Mutating an antibody Fv against the COP-associated protein of Helicobacter pylori

The target is the Helicobacter pylori COP-associated protein: MKATFQVPSITCNHCVDKIEKFVGEIEGVSFIDVSVEKKSVVVEFDAPATQDLIKEALLDAGQEVV

The starting Fv, with heavy chain (HC) and light chain (LC) each numbered sequentially: VH: EVQLVESGGGLVQPGRSLRLSCTASGFSFSSSYMDWVRQAPGKGLEWVAEIYKESSDYHTEYAESVKGRFTISRDDSKSIVYLQMNSLRTEDTALYYCTRPKRFRSSDSYYVLVGVWGKGTTVTVSS VL: DIQMTQSPSSVSASVGDRVTITCRASQSIGNYVNWYQQKPGKAPKLLIYKGKRLGSGVPSRFSGSGSGTDFTLTISSLQPEDFASYFCQQGGGQPPTFGGGTKVEME

Modelled complex:
């Protein structure tokens, strides 16, 4: 499964590190692409990971998600 | 549950060929990169080959030690990745693992780790 | 290719000991180092990634440190299940490359 999140709050490399940590700890996540330029996070994942769990992880990393 | 099960290993003479298979289950195989990593007896690990997913045109990469002799391929309808090993040498003797990478990209960086390991299949190249 | 030089090749230790294993990269790789544990007859298992992040289900007695070219895996208090081989791997350069391994065995 693949999801793209619009994350307008991404501003710098510190945001990238937190996103990678919080989303990367979710079981079933296999690819994370964080773009500061596009303000987006692309995630490839399988169960037990879900879009909702990934969105919650982005919020917990201190990000706004559209 | 994610599983990778290799088969096709065996004893072969130098100069001969062998094809390894890896059957995958428990994840979206067609959306995944797949790799082969080998471990010589009592030694460290060596990355051998990688094949990209369909949306990346099944691009392949090889270690210099096997380039021109080994071919990685996949059949997404069967969830199988293959390693065709030609012109085998004694230094190709190893336990061969099918693996799934976990990949991270940001800006100009790209970072990988081995997320899932198979059980391995043994290849012995000996006269 | 980026060469990973791992030391020591083996260590004899007792339960409760602090064990330190090192890897040196042939060029700077930031913090893009991973560590794997491999028990006899088993496939490797991820312990540490991106220098210091614990893998899923990995006990807190394992820790990673270092950046640039010099990296360390530490087991703060060795347990019976920790007798195994350990490998570092750089993941920032292509191709990914591994250290030669360290066997941790019972004294």

All structures and binding effects described here are computed predictions, not measurements.

HC Ser107, in CDR-H3, grazes target Val34 and Val36. Does HC Ser107Phe compromise recognition of the target?

Prediction: Yes, severely, compared with the starting design. No reliable binding pose emerges, so the cause is uncertain, but a large nonpolar ring may fit poorly here.

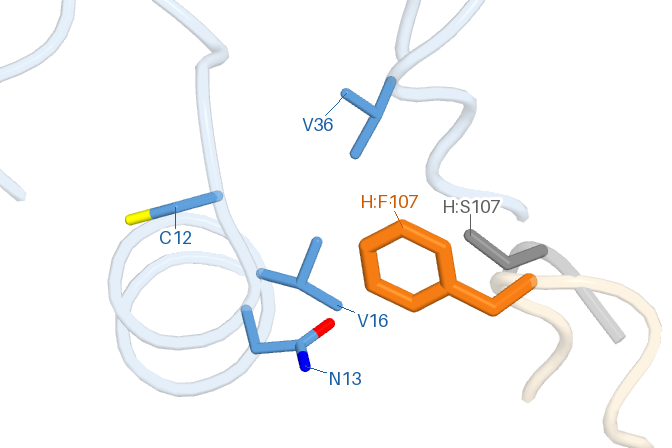
HC Ser107Phe, with the old side chain gray, the new one orange, and target Cys12, Asn13, Val16 and Val36 blue. The close-ups each come from a single predicted structure, whose polar contacts are dashed; only those that persist from model to model count as bonds in the text.

HC Arg103, in CDR-H3, forms backbone-to-backbone hydrogen bonds with target Ser30 and Ile32, rests against Phe31 and makes a salt bridge with Glu44. Is HC Arg103Gln expected to increase affinity?

Prediction: No; a large decrease is expected. The complex cannot be modelled with confidence. Glutamine is neutral, so losing the charge pairing is a plausible cause.

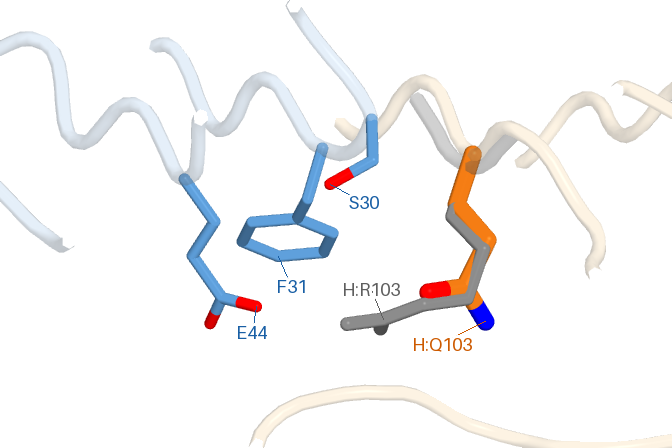
HC Arg103Gln with target Ser30, Phe31 and Glu44.

HC Ser31, in CDR-H1, only brushes target Glu44. Gain, loss or no change from HC Ser31Arg?

Prediction: Loss. The binder's placement becomes uncertain, leaving no contacts to explain why. A nearby acid does not guarantee that a long, positive side chain will fit.

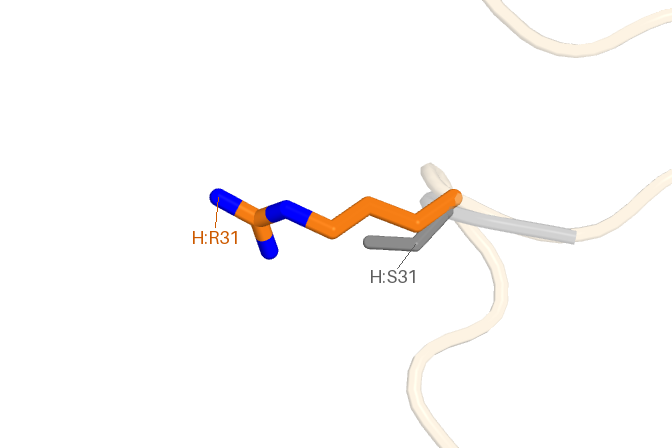
HC Ser31Arg, with no target residue close enough to draw.

HC Ser32, in CDR-H1, makes no lasting contact with the target. True or false: with HC Ser32Ala, the binder no longer binds as well as the running best.

Prediction: False; it binds better, and this candidate becomes the running best. Alanine makes no lasting contact either, so the contacts do not explain the gain. Removing the hydroxyl may help the loop settle.

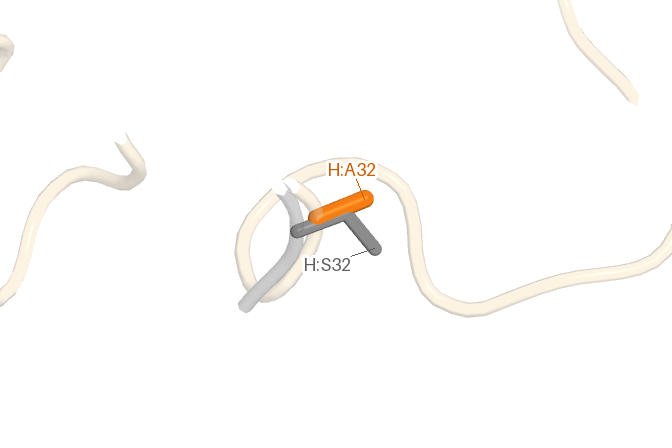
HC Ser32Ala, with no target residue near enough to show.

With HC Ala32 in place, HC Arg103 still engages target Ser30, Phe31, Ile32 and Glu44. If we swap in HC Arg103Gln now, does the binder hold on any differently?

Prediction: Yes, it loses much of its hold. Glutamine keeps the backbone bonds and the packing against target Phe31, but not the salt bridge to Glu44. This suggests that the charge matters beyond the backbone pairing.

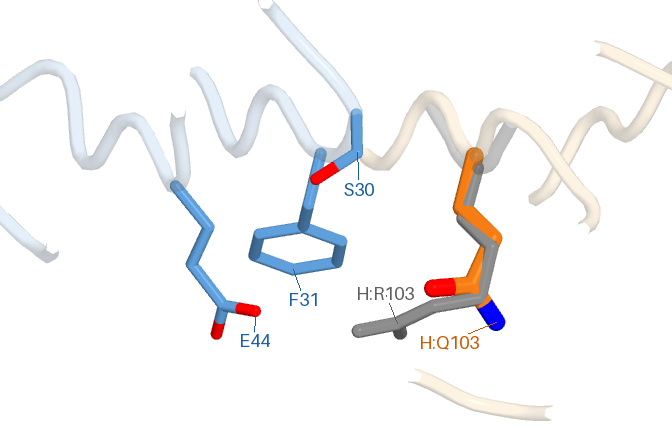
HC Arg103Gln beside target Ser30, Phe31 and Glu44.

HC Lys102, in CDR-H3, hydrogen-bonds to the backbone of target Gly24 and lies against Ser30. Does HC Lys102Val compromise recognition?

Prediction: Yes, badly. No dependable pose is found. Valine is short and has no side-chain donor, so it presumably cannot replace lysine's bond to the target helix.

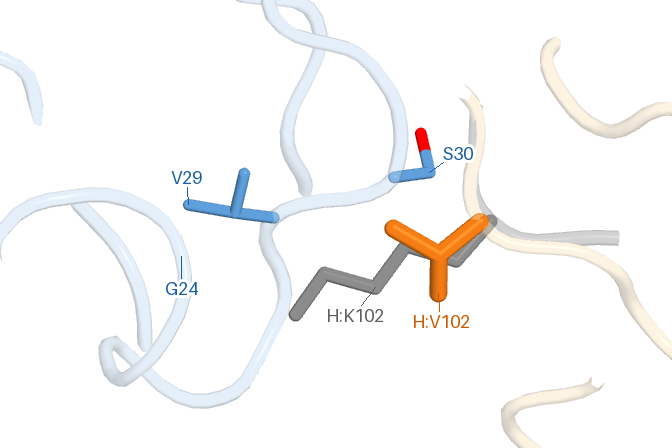
HC Lys102Val with target Gly24, Val29 and Ser30.

HC Arg100, in CDR-H3, hydrogen-bonds to target Ser30 and forms a salt bridge with Asp46. Is HC Arg100Thr expected to increase affinity?

Prediction: No; a steep decrease is expected. The bound arrangement is unclear, but threonine probably lacks the reach and charge needed to engage these partners.

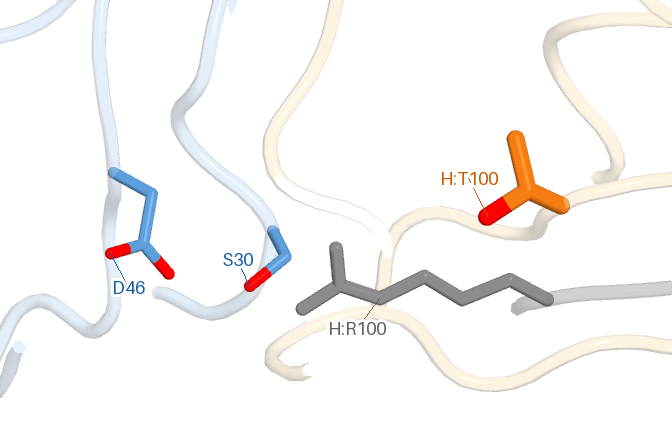
HC Arg100Thr with target Ser30 and Asp46.

HC Arg105, in CDR-H3, lies across target Phe31 and Asp33, and its backbone pairs with those of Ile32 and Val34. Gain, loss or no change from HC Arg105Lys?

Prediction: Essentially no change, so arginine stays. Lysine keeps these contacts and forms a salt bridge with target Asp33, while HC Ser107 gains a hydrogen bond to target Glu37. Either long, positive side chain seems to serve.

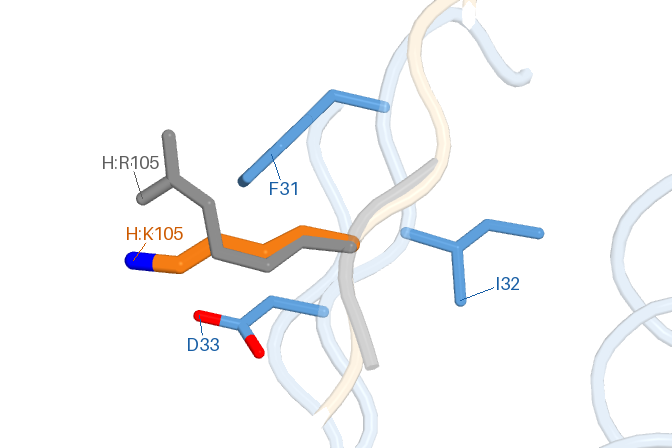
HC Arg105Lys with target Phe31, Ile32 and Asp33.

HC Arg100 still links target Ser30 and Asp46. True or false: with HC Arg100Met, the binder no longer binds as well as the running best.

Prediction: True; it binds far less well. Methionine finds no stable target contact. Amid other shifts, HC Phe27 leaves target Asp46 and HC Arg103 loses its salt bridge to target Glu44. Length without arginine's charge and hydrogen bonding appears insufficient.

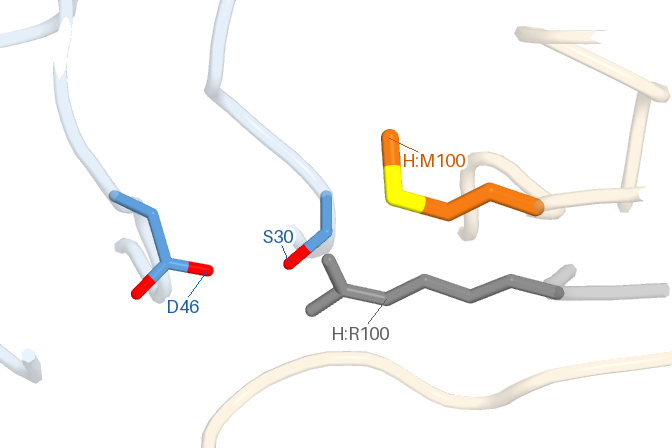
HC Arg100Met with target Ser30 and Asp46.

HC Arg103 runs along target Ser30 to Ile32, touching Phe31 and pairing with Glu44. If we swap in HC Arg103Trp, does the binder hold on any differently?

Prediction: Yes, its hold is far weaker. No trustworthy pose results. Like glutamine, tryptophan cannot supply the salt bridge, and its bulk may also disturb the backbone pairing.

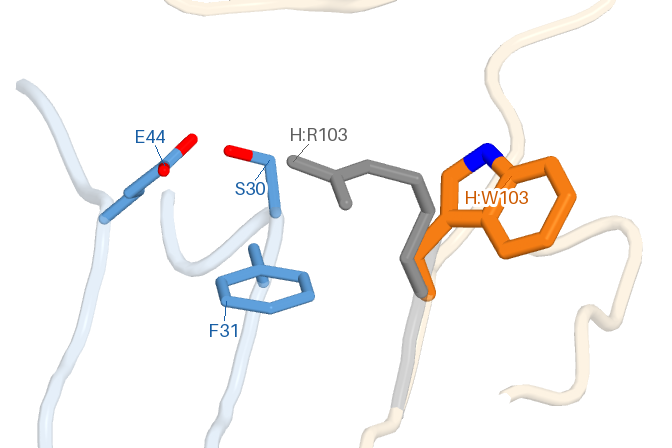
HC Arg103Trp with target Ser30, Phe31 and Glu44.

LC Gly51, in CDR-L2, has no persistent target contact. Does LC Gly51Ala compromise recognition?

Prediction: No, recognition is about the same, and glycine stays. Alanine does not engage the target either. Nearby LC Arg53 loses a salt bridge to target Glu20, apparently at little cost.

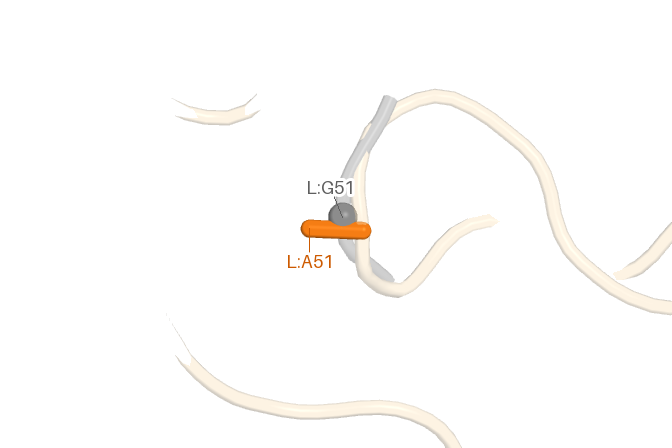
LC Gly51Ala, with no target residue close enough to draw.

In the running best, HC Ser107 just skims target Asn13 and Val34. Is HC Ser107Glu expected to increase affinity?

Prediction: Yes, an increase is expected, and the mutation joins HC Ser32Ala in the running best. Glutamate rests against target Ser35 and hydrogen-bonds to it and to the backbone of Val36 and Glu37. A carboxylate is a good acceptor for hydroxyl and backbone NH groups, which probably outweighs repulsion from target Glu37.

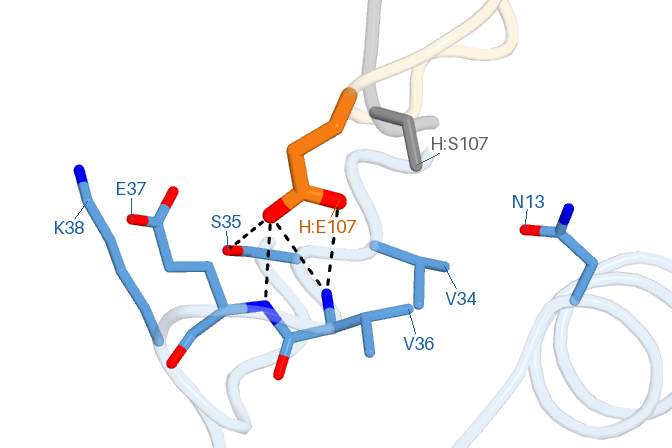
HC Ser107Glu with target residues including Ser35, Val36 and Glu37.

LC Tyr49, a framework residue, makes glancing contact with target Glu25. Gain, loss or no change from LC Tyr49Arg?

Prediction: Gain, and the mutation is carried forward. Arginine forms a salt bridge with target Glu25, hydrogen-bonds to the backbone of Glu20 and Lys21, and lies against Gly24. HC Asp108 also gains a hydrogen bond to target Asn13. A long, positive donor seems well matched to this acidic helix.

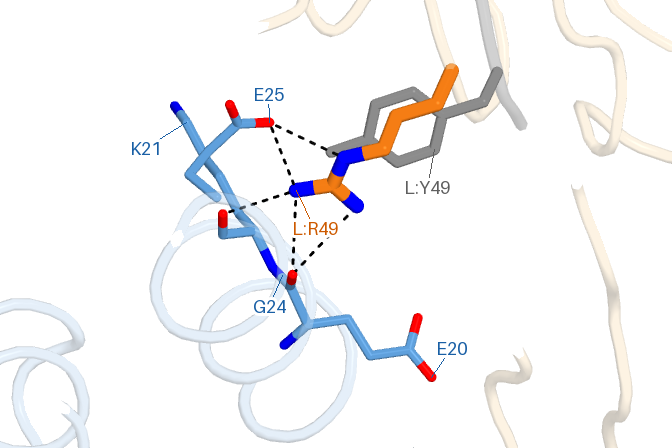
LC Tyr49Arg with target Glu20, Lys21, Gly24 and Glu25.

HC Arg100 retains its bonds to target Ser30 and Asp46 in the new running best. True or false: with HC Arg100Thr, this binder no longer binds as well.

Prediction: True; it binds far less well. Again the binder cannot be placed reliably. The contacts added elsewhere apparently cannot make up for this arginine.

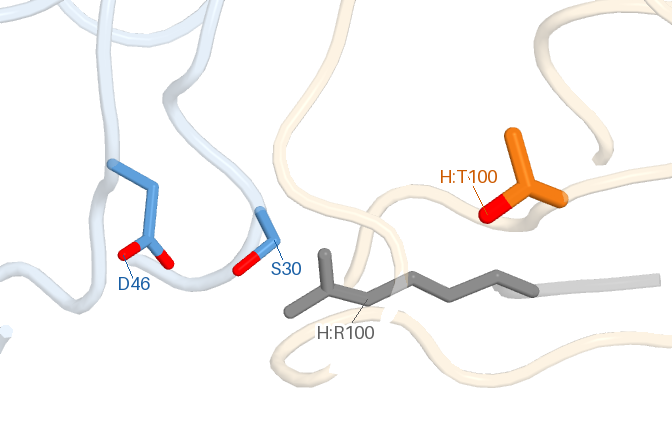
HC Arg100Thr beside target Ser30 and Asp46.

HC Phe104, in CDR-H3, nestles against target Glu20 in the helix and Ile32 in the strand. If we swap in HC Phe104Leu, does the binder hold on any differently?

Prediction: Yes, it loses much of its hold. The pose is unresolved. Leucine is also hydrophobic, but may not fill the space as a broad, flat ring does.

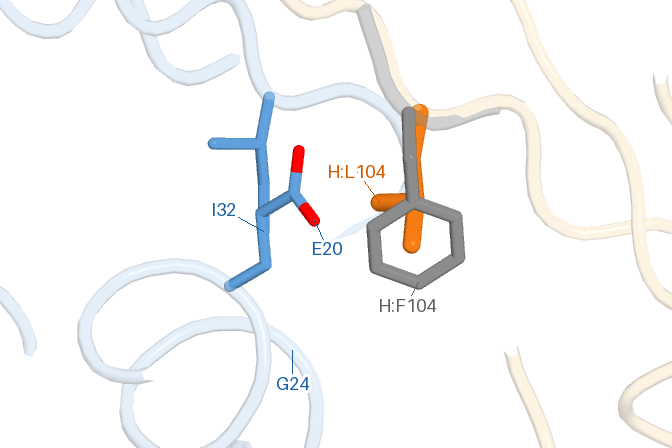
HC Phe104Leu with target Glu20, Gly24 and Ile32.

HC Glu107 hydrogen-bonds to target Ser35 and the backbone of Val36 and Glu37, close to the latter's negative charge. Does HC Glu107Tyr compromise recognition?

Prediction: Yes, severely. Tyrosine only grazes target Val34 and Glu37. Among other shifts, LC Arg49 and LC Arg53 lose their salt bridges to target Glu25 and Asp17, respectively. A hydroxyl on a bulky ring seems a poor substitute for the carboxylate.

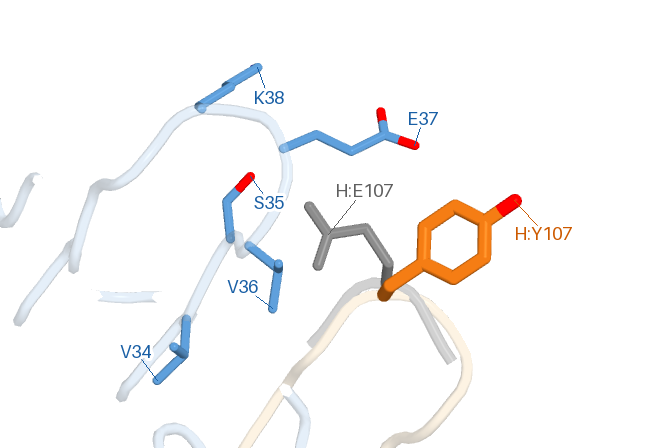
HC Glu107Tyr with target Val34 through Lys38.

HC Glu107 thus remains bonded along target Ser35 to Glu37. Is HC Glu107Leu expected to increase affinity?

Prediction: No; a large decrease is expected. Leucine leans on target Asn13 instead, and contacts elsewhere rearrange. Removing the charge repulsion apparently does not repay the lost hydrogen bonds. Together with phenylalanine and tyrosine, this suggests that the site disfavors hydrophobic bulk.

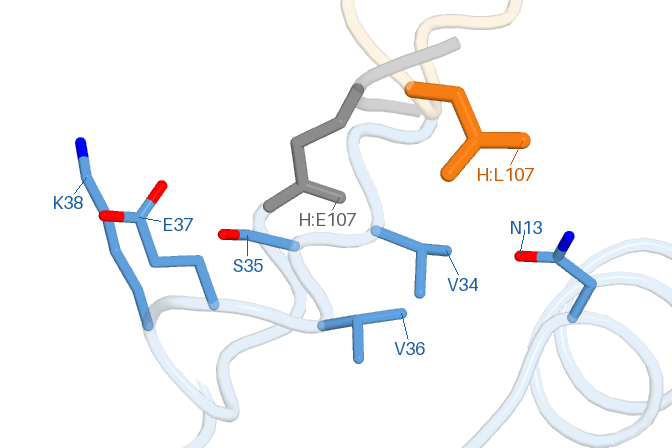
HC Glu107Leu with target Asn13 and Val34 through Lys38.

HC Phe104 still rests against target Glu20 and Ile32. Gain, loss or no change from HC Phe104His?

Prediction: A large loss, with no credible pose to inspect. Histidine is aromatic but smaller and more polar. Taken with leucine, it suggests that both ring shape and hydrophobicity matter.

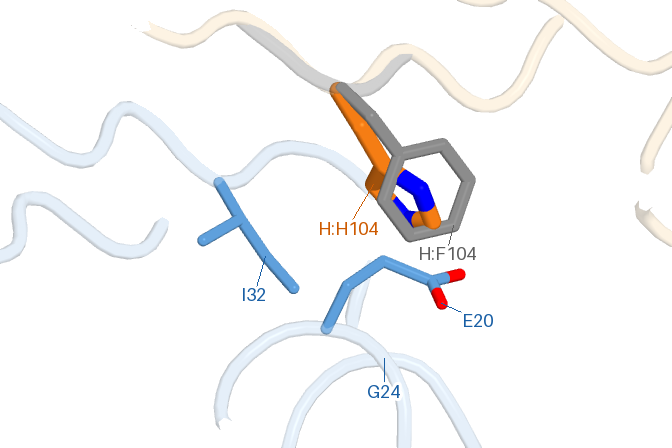
HC Phe104His with target Glu20, Gly24 and Ile32.

HC Phe27, in CDR-H1, lies against target Asp46. True or false: with HC Phe27Asn, the binder no longer binds as well as the running best.

Prediction: False; it binds slightly better, and the mutation is kept. Asparagine touches target Ala47 instead. HC Val2 engages target Glu27, and HC Ser28 bonds to target Asp46 through its side chain rather than its backbone, while HC Arg100 and HC Lys102 lose contacts with target Ser30. The small gain may reflect this rearrangement more than asparagine's own contact.

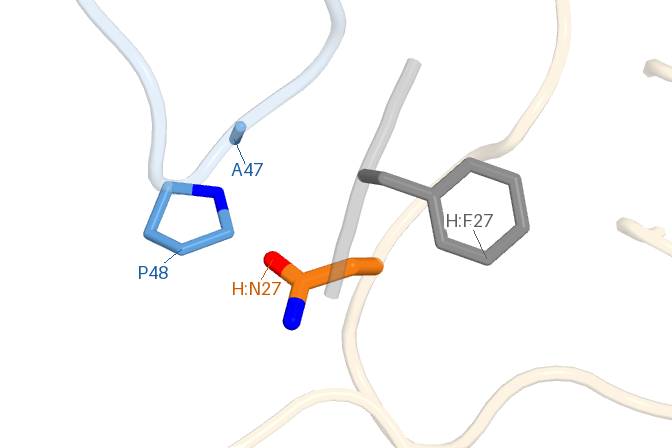
HC Phe27Asn with target Ala47 and Pro48, the old binder laid onto the new pose.

The best design overall carries HC Phe27Asn + HC Ser32Ala + HC Ser107Glu + LC Tyr49Arg and is predicted to bind far better than the start: VH: EVQLVESGGGLVQPGRSLRLSCTASGNSFSSAYMDWVRQAPGKGLEWVAEIYKESSDYHTEYAESVKGRFTISRDDSKSIVYLQMNSLRTEDTALYYCTRPKRFRSEDSYYVLVGVWGKGTTVTVSS VL: DIQMTQSPSSVSASVGDRVTITCRASQSIGNYVNWYQQKPGKAPKLLIRKGKRLGSGVPSRFSGSGSGTDFTLTISSLQPEDFASYFCQQGGGQPPTFGGGTKVEME

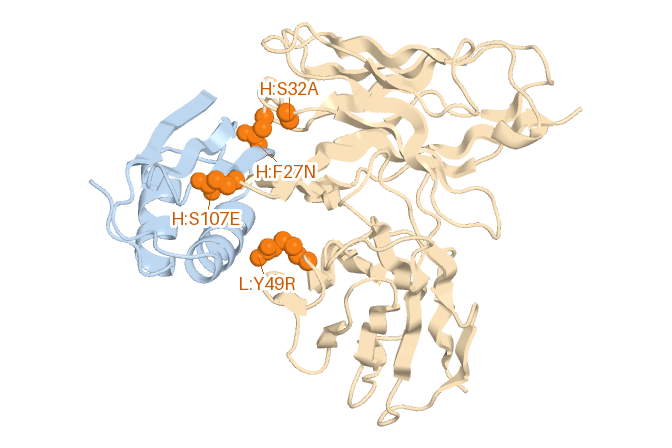
The final complex, with the target pale blue, the binder pale orange and the side chains that differ from the start as orange spheres.

For this target, the predictions favor a CDR-H3 that pairs its backbone with the strand from target Ser30 to Val34. They favor arginine at HC 103, facing target Glu44, phenylalanine at HC 104, between helix and strand, and either arginine or lysine at HC 105. HC Lys102 is worth keeping for its reach to the backbone of target Gly24. HC Arg100 is also favored: its contacts fade in the final model, but every replacement tried fares far worse.

Around this core, the predictions favor positive LC side chains against target Asp17, Glu20 and Glu25. LC Arg49 joins LC Lys50 and LC Arg53 there, pairing with target Glu20 in the final model. At HC 107 they favor glutamate, which hydrogen-bonds along target Ser35 to Glu37 despite the like charge. In CDR-H1 they prefer alanine at HC 32 and, slightly, asparagine at HC 27, perhaps for indirect reasons.

The predictions argue against neutral replacements at HC 100, 102 and 103, leucine or histidine at HC 104, hydrophobic bulk at HC 107, and arginine at HC 31.